Side-chain substitutions in a minibinder against an actinomycete carrier domain

A serine near the start of a helix, flanked by a histidine and a leucine, marks the site on the target, a carrier domain-containing protein from Actinomycetes. The binder is a 92-residue helical miniprotein. All structures and outcomes here are computed predictions, and none was measured in a laboratory.

Target sequence: MQDTKSKTWEAEFEQLWMEVLGVDEVDENDDFFDFGGHSLSALRLSTLIRQELNLAVMFGHVLENPRYADLREIARTAPQDQPAAETEAVS

Starting binder sequence: SKAEVRRQIRILERIRSHLRNYIKEQRASDVVDAVEFRFLIIQIKKDIAALDAKQEKVKELGIKSEKLKNLIKEAMELFKEIIQILKDKLAN

A model of the two together, with the target as the first chain:
């Protein structure tokens, strides 16, 4: 189950971006605000990323990283939005 | 170009829909995140300034599309309404 998240994660991220902006394709260098993004859609996108992907991407991350590839990198390195099981942290 | 004007119209129609939905959601909710709301107000003012600049560019380029002009104006008005809603919630 874990590796399927890795494969579906990037596809779902791309889909959330496209749904929020109402576009049907995305390029690496696309800027969120050049394609109809604004502050409320940035908030919406961060909310969907947290809810659907369980990744702690916040509103400020979208505002500061509007290029598609940059935001994807932020999401790739983001911690889980909810506490993951802390079992691996306990020795 | 005519294609770019049509593209901008579609973008602004989606923005209008998103803003109207947000207004509806905020009017139905009692939740107040004061830090987020204050930051959002600052950012929405930047959105309004960008729309104002777009309106000036439409004028400079001689674009005659009344639909485009009206959508820009309407989006600015919706953003201003949202600012007021957020300010009202912060005051409570």

Each trial makes a substitution in the baseline, the best design so far, which at first is the starting binder.

Trial 1. Binder E36, in helix 2, rests against target L43. Could E36K give the binder a tighter hold on the target?

Result: No, the predicted hold is looser. The variant has no reliable bound position, so contacts cannot explain the loss, though the charge reversal may be responsible.

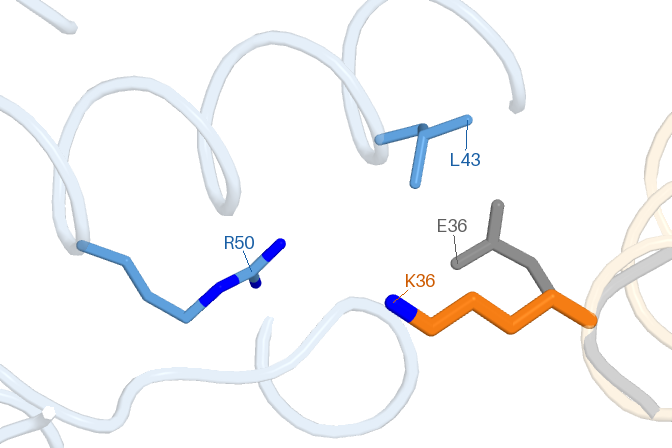
E36K overlaid on the baseline pose, with the old side chain gray, the new one orange, and target L43 and R50 blue. The close-ups each come from a single predicted structure, whose polar contacts are dashed; the discussion ignores those that don't recur across predictions.

Trial 2. Binder D47, in helix 2, lies against target S39 and hydrogen bonds to both its side chain and its backbone. What is the net effect of D47R on binding?

Result: A net loss is predicted, and the binder's placement becomes uncertain. Arginine is long and positive, and probably cannot replace a carboxylate as a hydrogen bond acceptor.

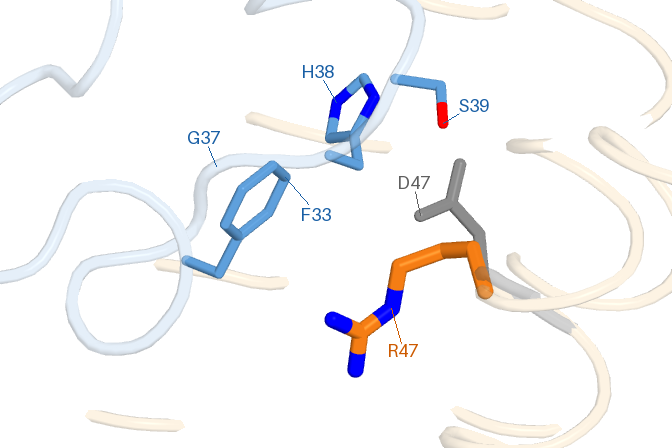
D47R overlaid on the baseline pose, beside target F33, G37, H38 and S39.

Trial 3. Binder I44, in helix 2, only grazes target S39 and L40. Does I44W tighten or loosen the modelled complex?

Result: It loosens the modelled complex, and no dependable arrangement emerges. The indole ring may be too large for the space beside these residues.

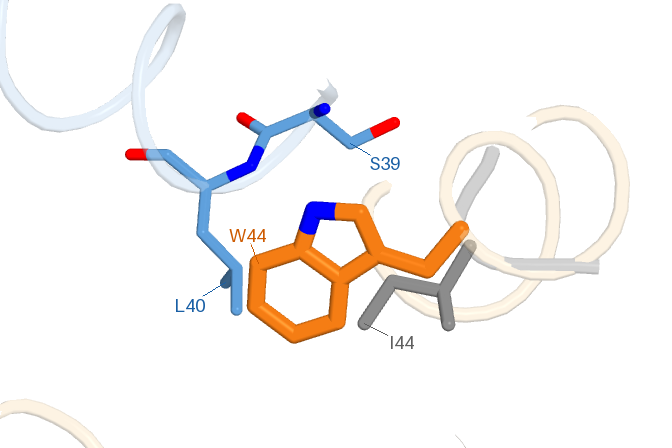
I44W overlaid on the baseline pose, beside target S39 and L40.

Trial 4. D47N turns the binder carboxylate that bonds to target S39 into an amide. Would this variant be preferred over the baseline for engaging the target?

Result: No, the baseline is predicted to bind better, and the variant cannot be placed with confidence. Asparagine is nearly the same size, which suggests that aspartate's charge or paired acceptor oxygens matter.

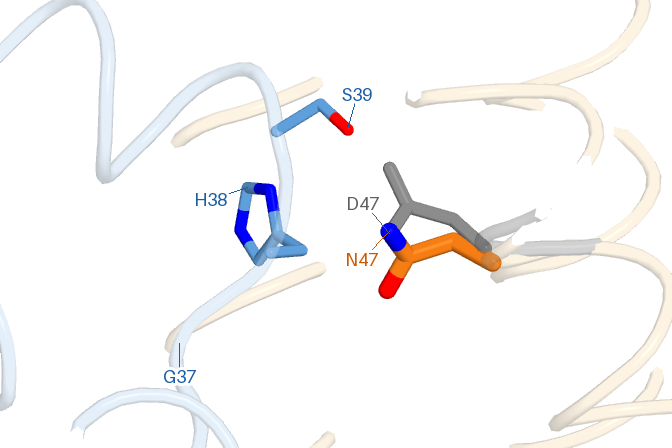
D47N overlaid on the baseline pose, beside target G37, H38 and S39.

Trial 5. Binder I11, in helix 1, brushes target F35 and G36. Could I11Y give the binder a tighter hold?

Result: No, a looser hold is expected, with no trustworthy binding geometry. An aromatic ring may crowd the target backbone around G36.

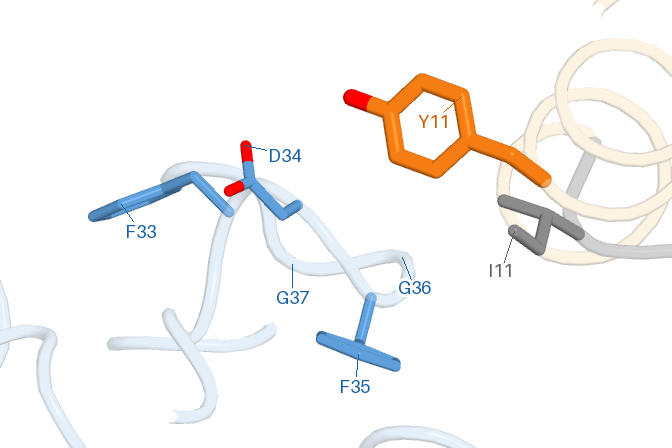
I11Y with target F33, D34, F35, G36 and G37.

Trial 6. I11A trims the same binder isoleucine, lightly touching target F35 and G36, to a methyl group. What is the net effect on binding?

Result: Essentially none is predicted, and I11 stays. Alanine makes no lasting target contact, so the isoleucine seems to contribute little in this baseline.

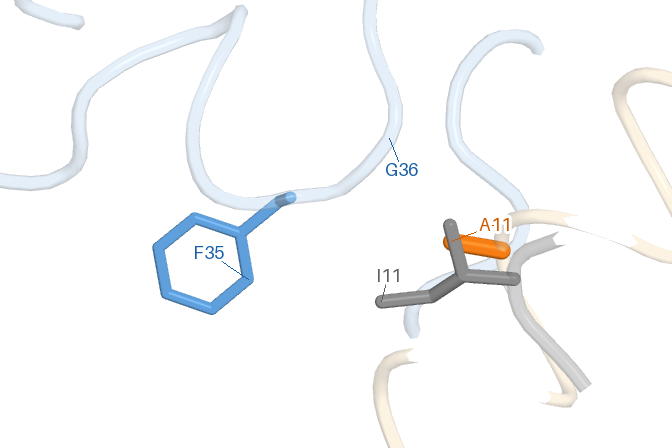
I11A with target F35 and G36.

Trial 7. D47T puts a branched, hydroxyl-bearing side chain in place of the binder aspartate bonded to target S39. Does it tighten or loosen the modelled complex?

Result: It loosens the modelled complex and leaves the docking uncertain. A short, neutral hydroxyl apparently cannot stand in for the carboxylate.

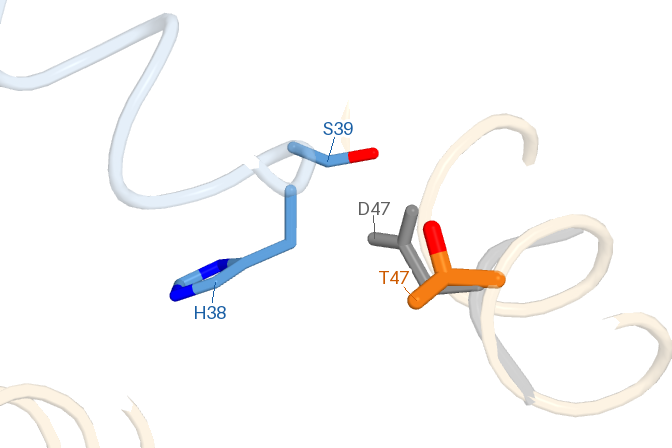
D47T overlaid on the baseline pose, beside target H38 and S39.

Trial 8. Binder H18, in helix 1, makes only glancing contact with target V20, H38 and S41. Would the H18Q variant be preferred over the baseline?

Result: Yes, it is predicted to bind far better, and H18Q joins the baseline. Q18 hydrogen bonds to the backbone of target V20 and to target H38. Its flexible amide can both donate and accept, and probably reaches partners that the rigid imidazole could not.

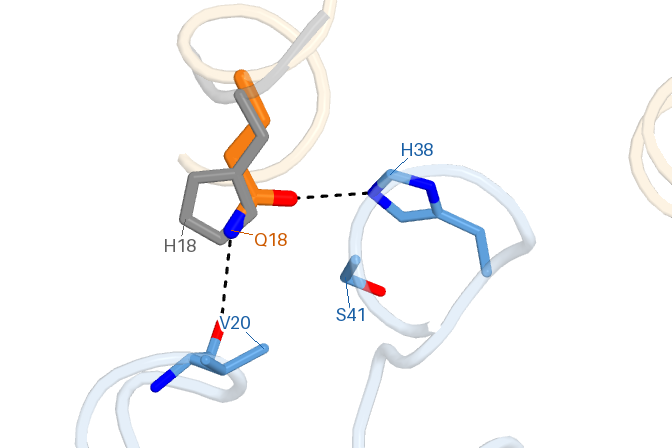
H18Q with target V20, H38 and S41.

Trial 9. Binder L40, in helix 2, nestles against target S39, L40 and F59. Could L40M give the binder a tighter hold?

Result: No, the computed hold is looser. Methionine keeps those neighbours and adds target L43, so the contacts do not explain the loss. Its more flexible chain may cost more to hold in place.

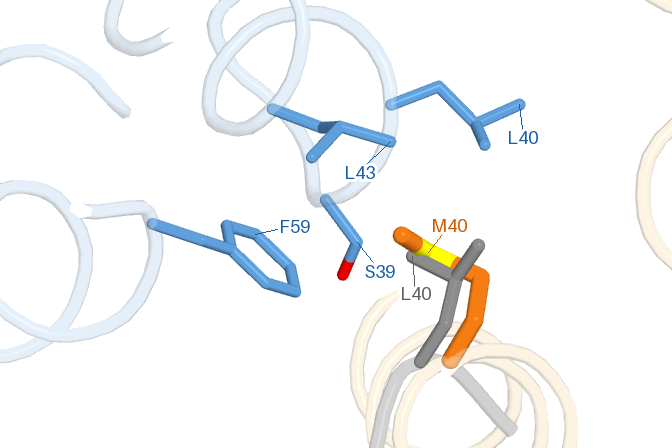
Binder L40M with target S39, L40, L43 and F59.

Trial 10. Binder D47 now touches target H38 as well as bonding to target S39. What is the net effect of D47H on binding?

Result: A large net loss is predicted, with no well-defined bound pose. A bulkier, mostly neutral ring is unlikely to reproduce the carboxylate's hydrogen bonds.

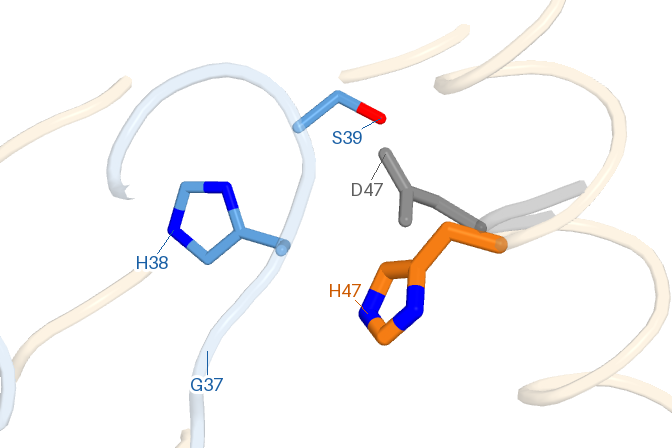
D47H overlaid on the baseline pose, beside target G37, H38 and S39.

Trial 11. Binder I15, in helix 1, leans on target H38. Does I15T tighten or loosen the modelled complex?

Result: It tightens the modelled complex, and I15T is carried forward alongside H18Q. Threonine still meets H38, while binder I11, Q18 and L19 gain packing against target G36, H38 and L40, respectively. The smaller, more polar side chain may let helix 1 settle closer.

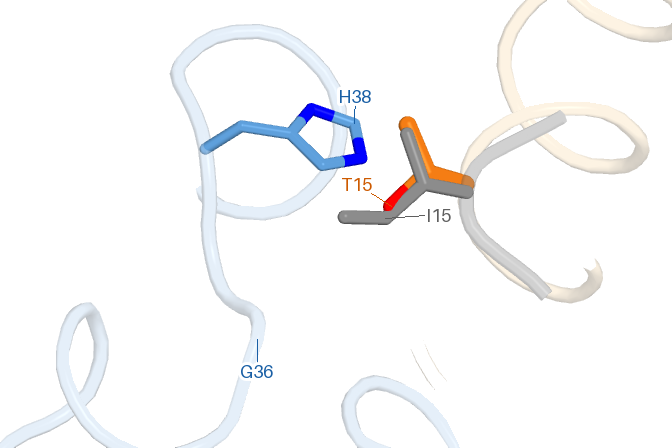
I15T with target G36 and H38.

Trial 12. Binder F39, in helix 2, covers target F59 and L63. Would the F39I variant be preferred over the baseline?

Result: No, neither is predicted to bind better, so F39 remains. Isoleucine keeps F59 but loses L63, suggesting that a nonpolar contact with F59 suffices without an aromatic ring.

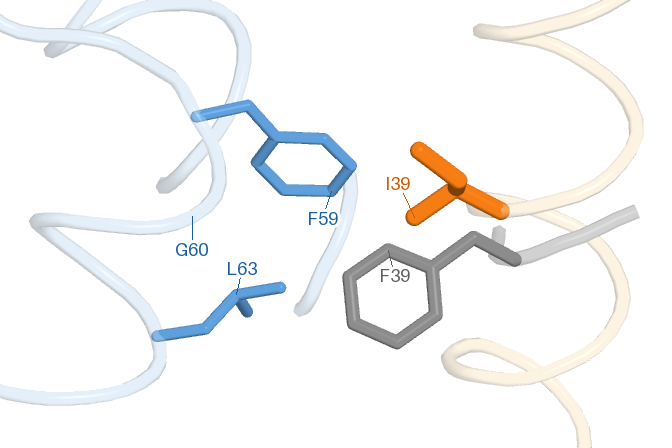
F39I with target F59, G60 and L63.

Trial 13. Binder Q18 sits against target H38 and hydrogen bonds to it and to the target V20 backbone. Could Q18H, now with T15 in the binder, give a tighter hold?

Result: No, the predicted hold is far looser. Histidine again only skims target V20, H38 and S41. Binder R7 also loses its hydrogen bond to the target D34 backbone, and binder R14 its contact with target L21, so glutamine seems to help seat much of helix 1.

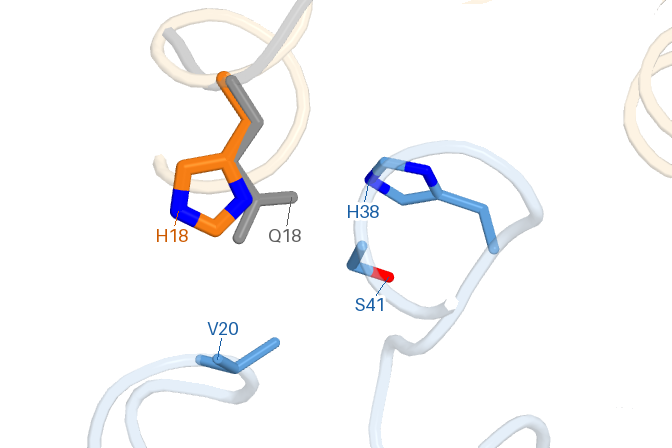
Q18H with target V20, H38 and S41.

Trial 14. Binder I82, in helix 3, just reaches target L40. What is the net effect of I82T on binding?

Result: No appreciable effect is predicted, and the baseline keeps I82. Threonine touches target L40 just as faintly, as might be expected at the rim of an interface.

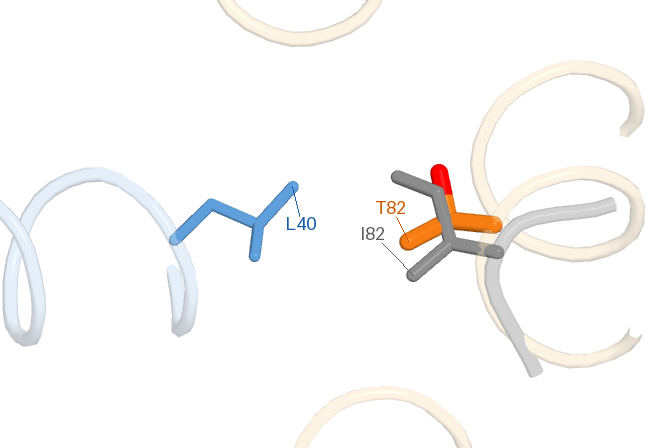
I82T with target L40.

Trial 15. T15L places a longer, nonpolar side chain where the binder's threonine rests on target H38. Does it tighten or loosen the modelled complex?

Result: It loosens the modelled complex greatly. Leucine still touches H38, but binder I11, Q18 and L19 lose the packing they gained with threonine. Since isoleucine also fares worse than threonine, a larger hydrocarbon here may prop the helix away from the target.

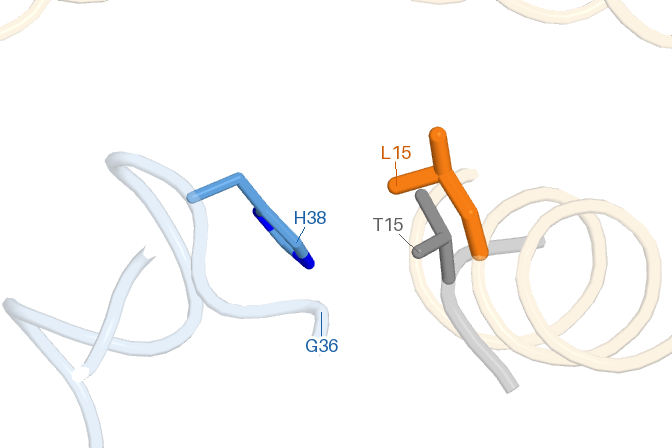
T15L with target G36 and H38.

Trial 16. D47A removes the carboxylate from the binder residue that contacts target H38 and bonds to target S39. Would this variant be preferred over the baseline?

Result: No, the baseline is predicted to bind far better, and the variant finds no convincing position. Alanine adds no bulk, so the missing polar interactions are the likely cause.

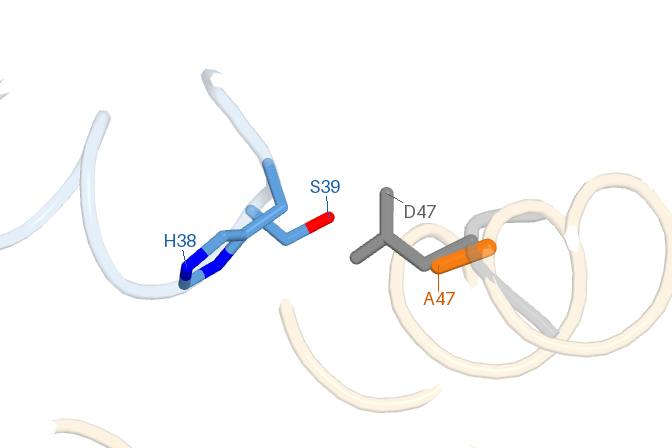
D47A overlaid on the baseline pose, beside target H38 and S39.

Trial 17. Binder R14, in helix 1, lies along target L21 and G22. Could R14S give the binder a tighter hold?

Result: No, a looser hold is predicted. Serine has no persistent target contact, and binder Q18 loses its bond to the target V20 backbone and its packing against target H38. The long arginine may steady the neighbouring turn of helix that carries Q18.

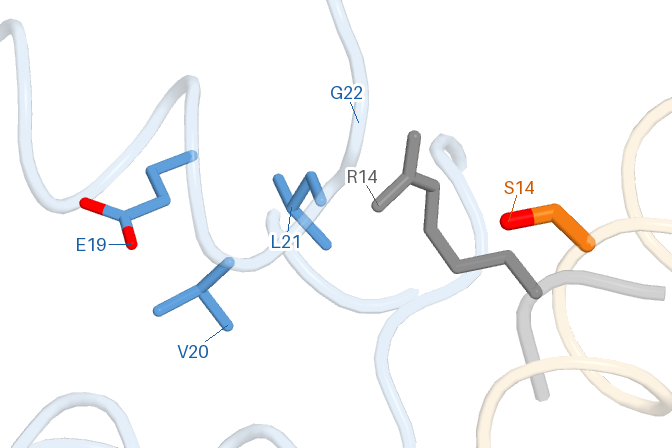
R14S with target E19, V20, L21 and G22.

The best design overall carries H18Q and I15T. It is predicted to bind far better than the starting binder, and its interface is modelled with confidence.

Final binder sequence: SKAEVRRQIRILERTRSQLRNYIKEQRASDVVDAVEFRFLIIQIKKDIAALDAKQEKVKELGIKSEKLKNLIKEAMELFKEIIQILKDKLAN

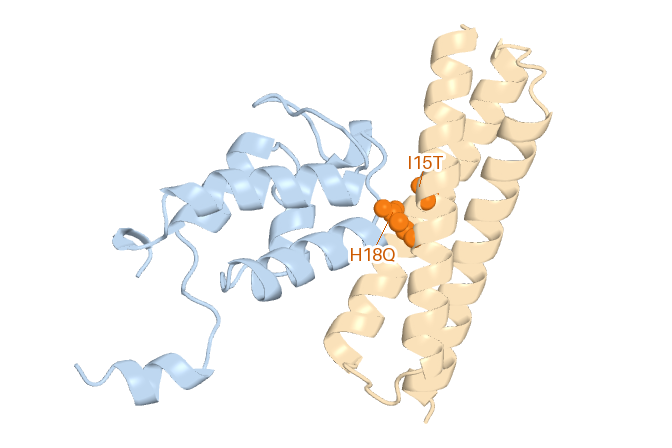
The whole final complex, with the target pale blue, the binder pale orange, and the substituted side chains T15 and Q18 as orange spheres.

The predictions favor a binder that meets target H38 and S39 with precisely placed polar groups. Binder position 47 calls for aspartate, bonded to the side chain and backbone of S39, and arginine, asparagine, threonine, histidine and alanine all fare worse. Position 18 favors glutamine over histidine, bridging target H38 and the V20 backbone. Beside it, position 15 favors the small threonine over isoleucine or leucine, and position 14 the long arginine over serine.

Nonpolar packing surrounds this polar centre in the final model. Binder L19, Y22, L40, I44 and F79 gather around target L40, while binder F39 and L40 cover target F59. Binder R7 and Q43 add hydrogen bonds, though these two, like L19, Y22 and F79, are not varied in any trial. The predictions tolerate isoleucine at binder position 39, threonine at 82 and, at least in the starting design, alanine at 11. They disfavor the large aromatics tried at 11 and 44, methionine at 40 and lysine at 36.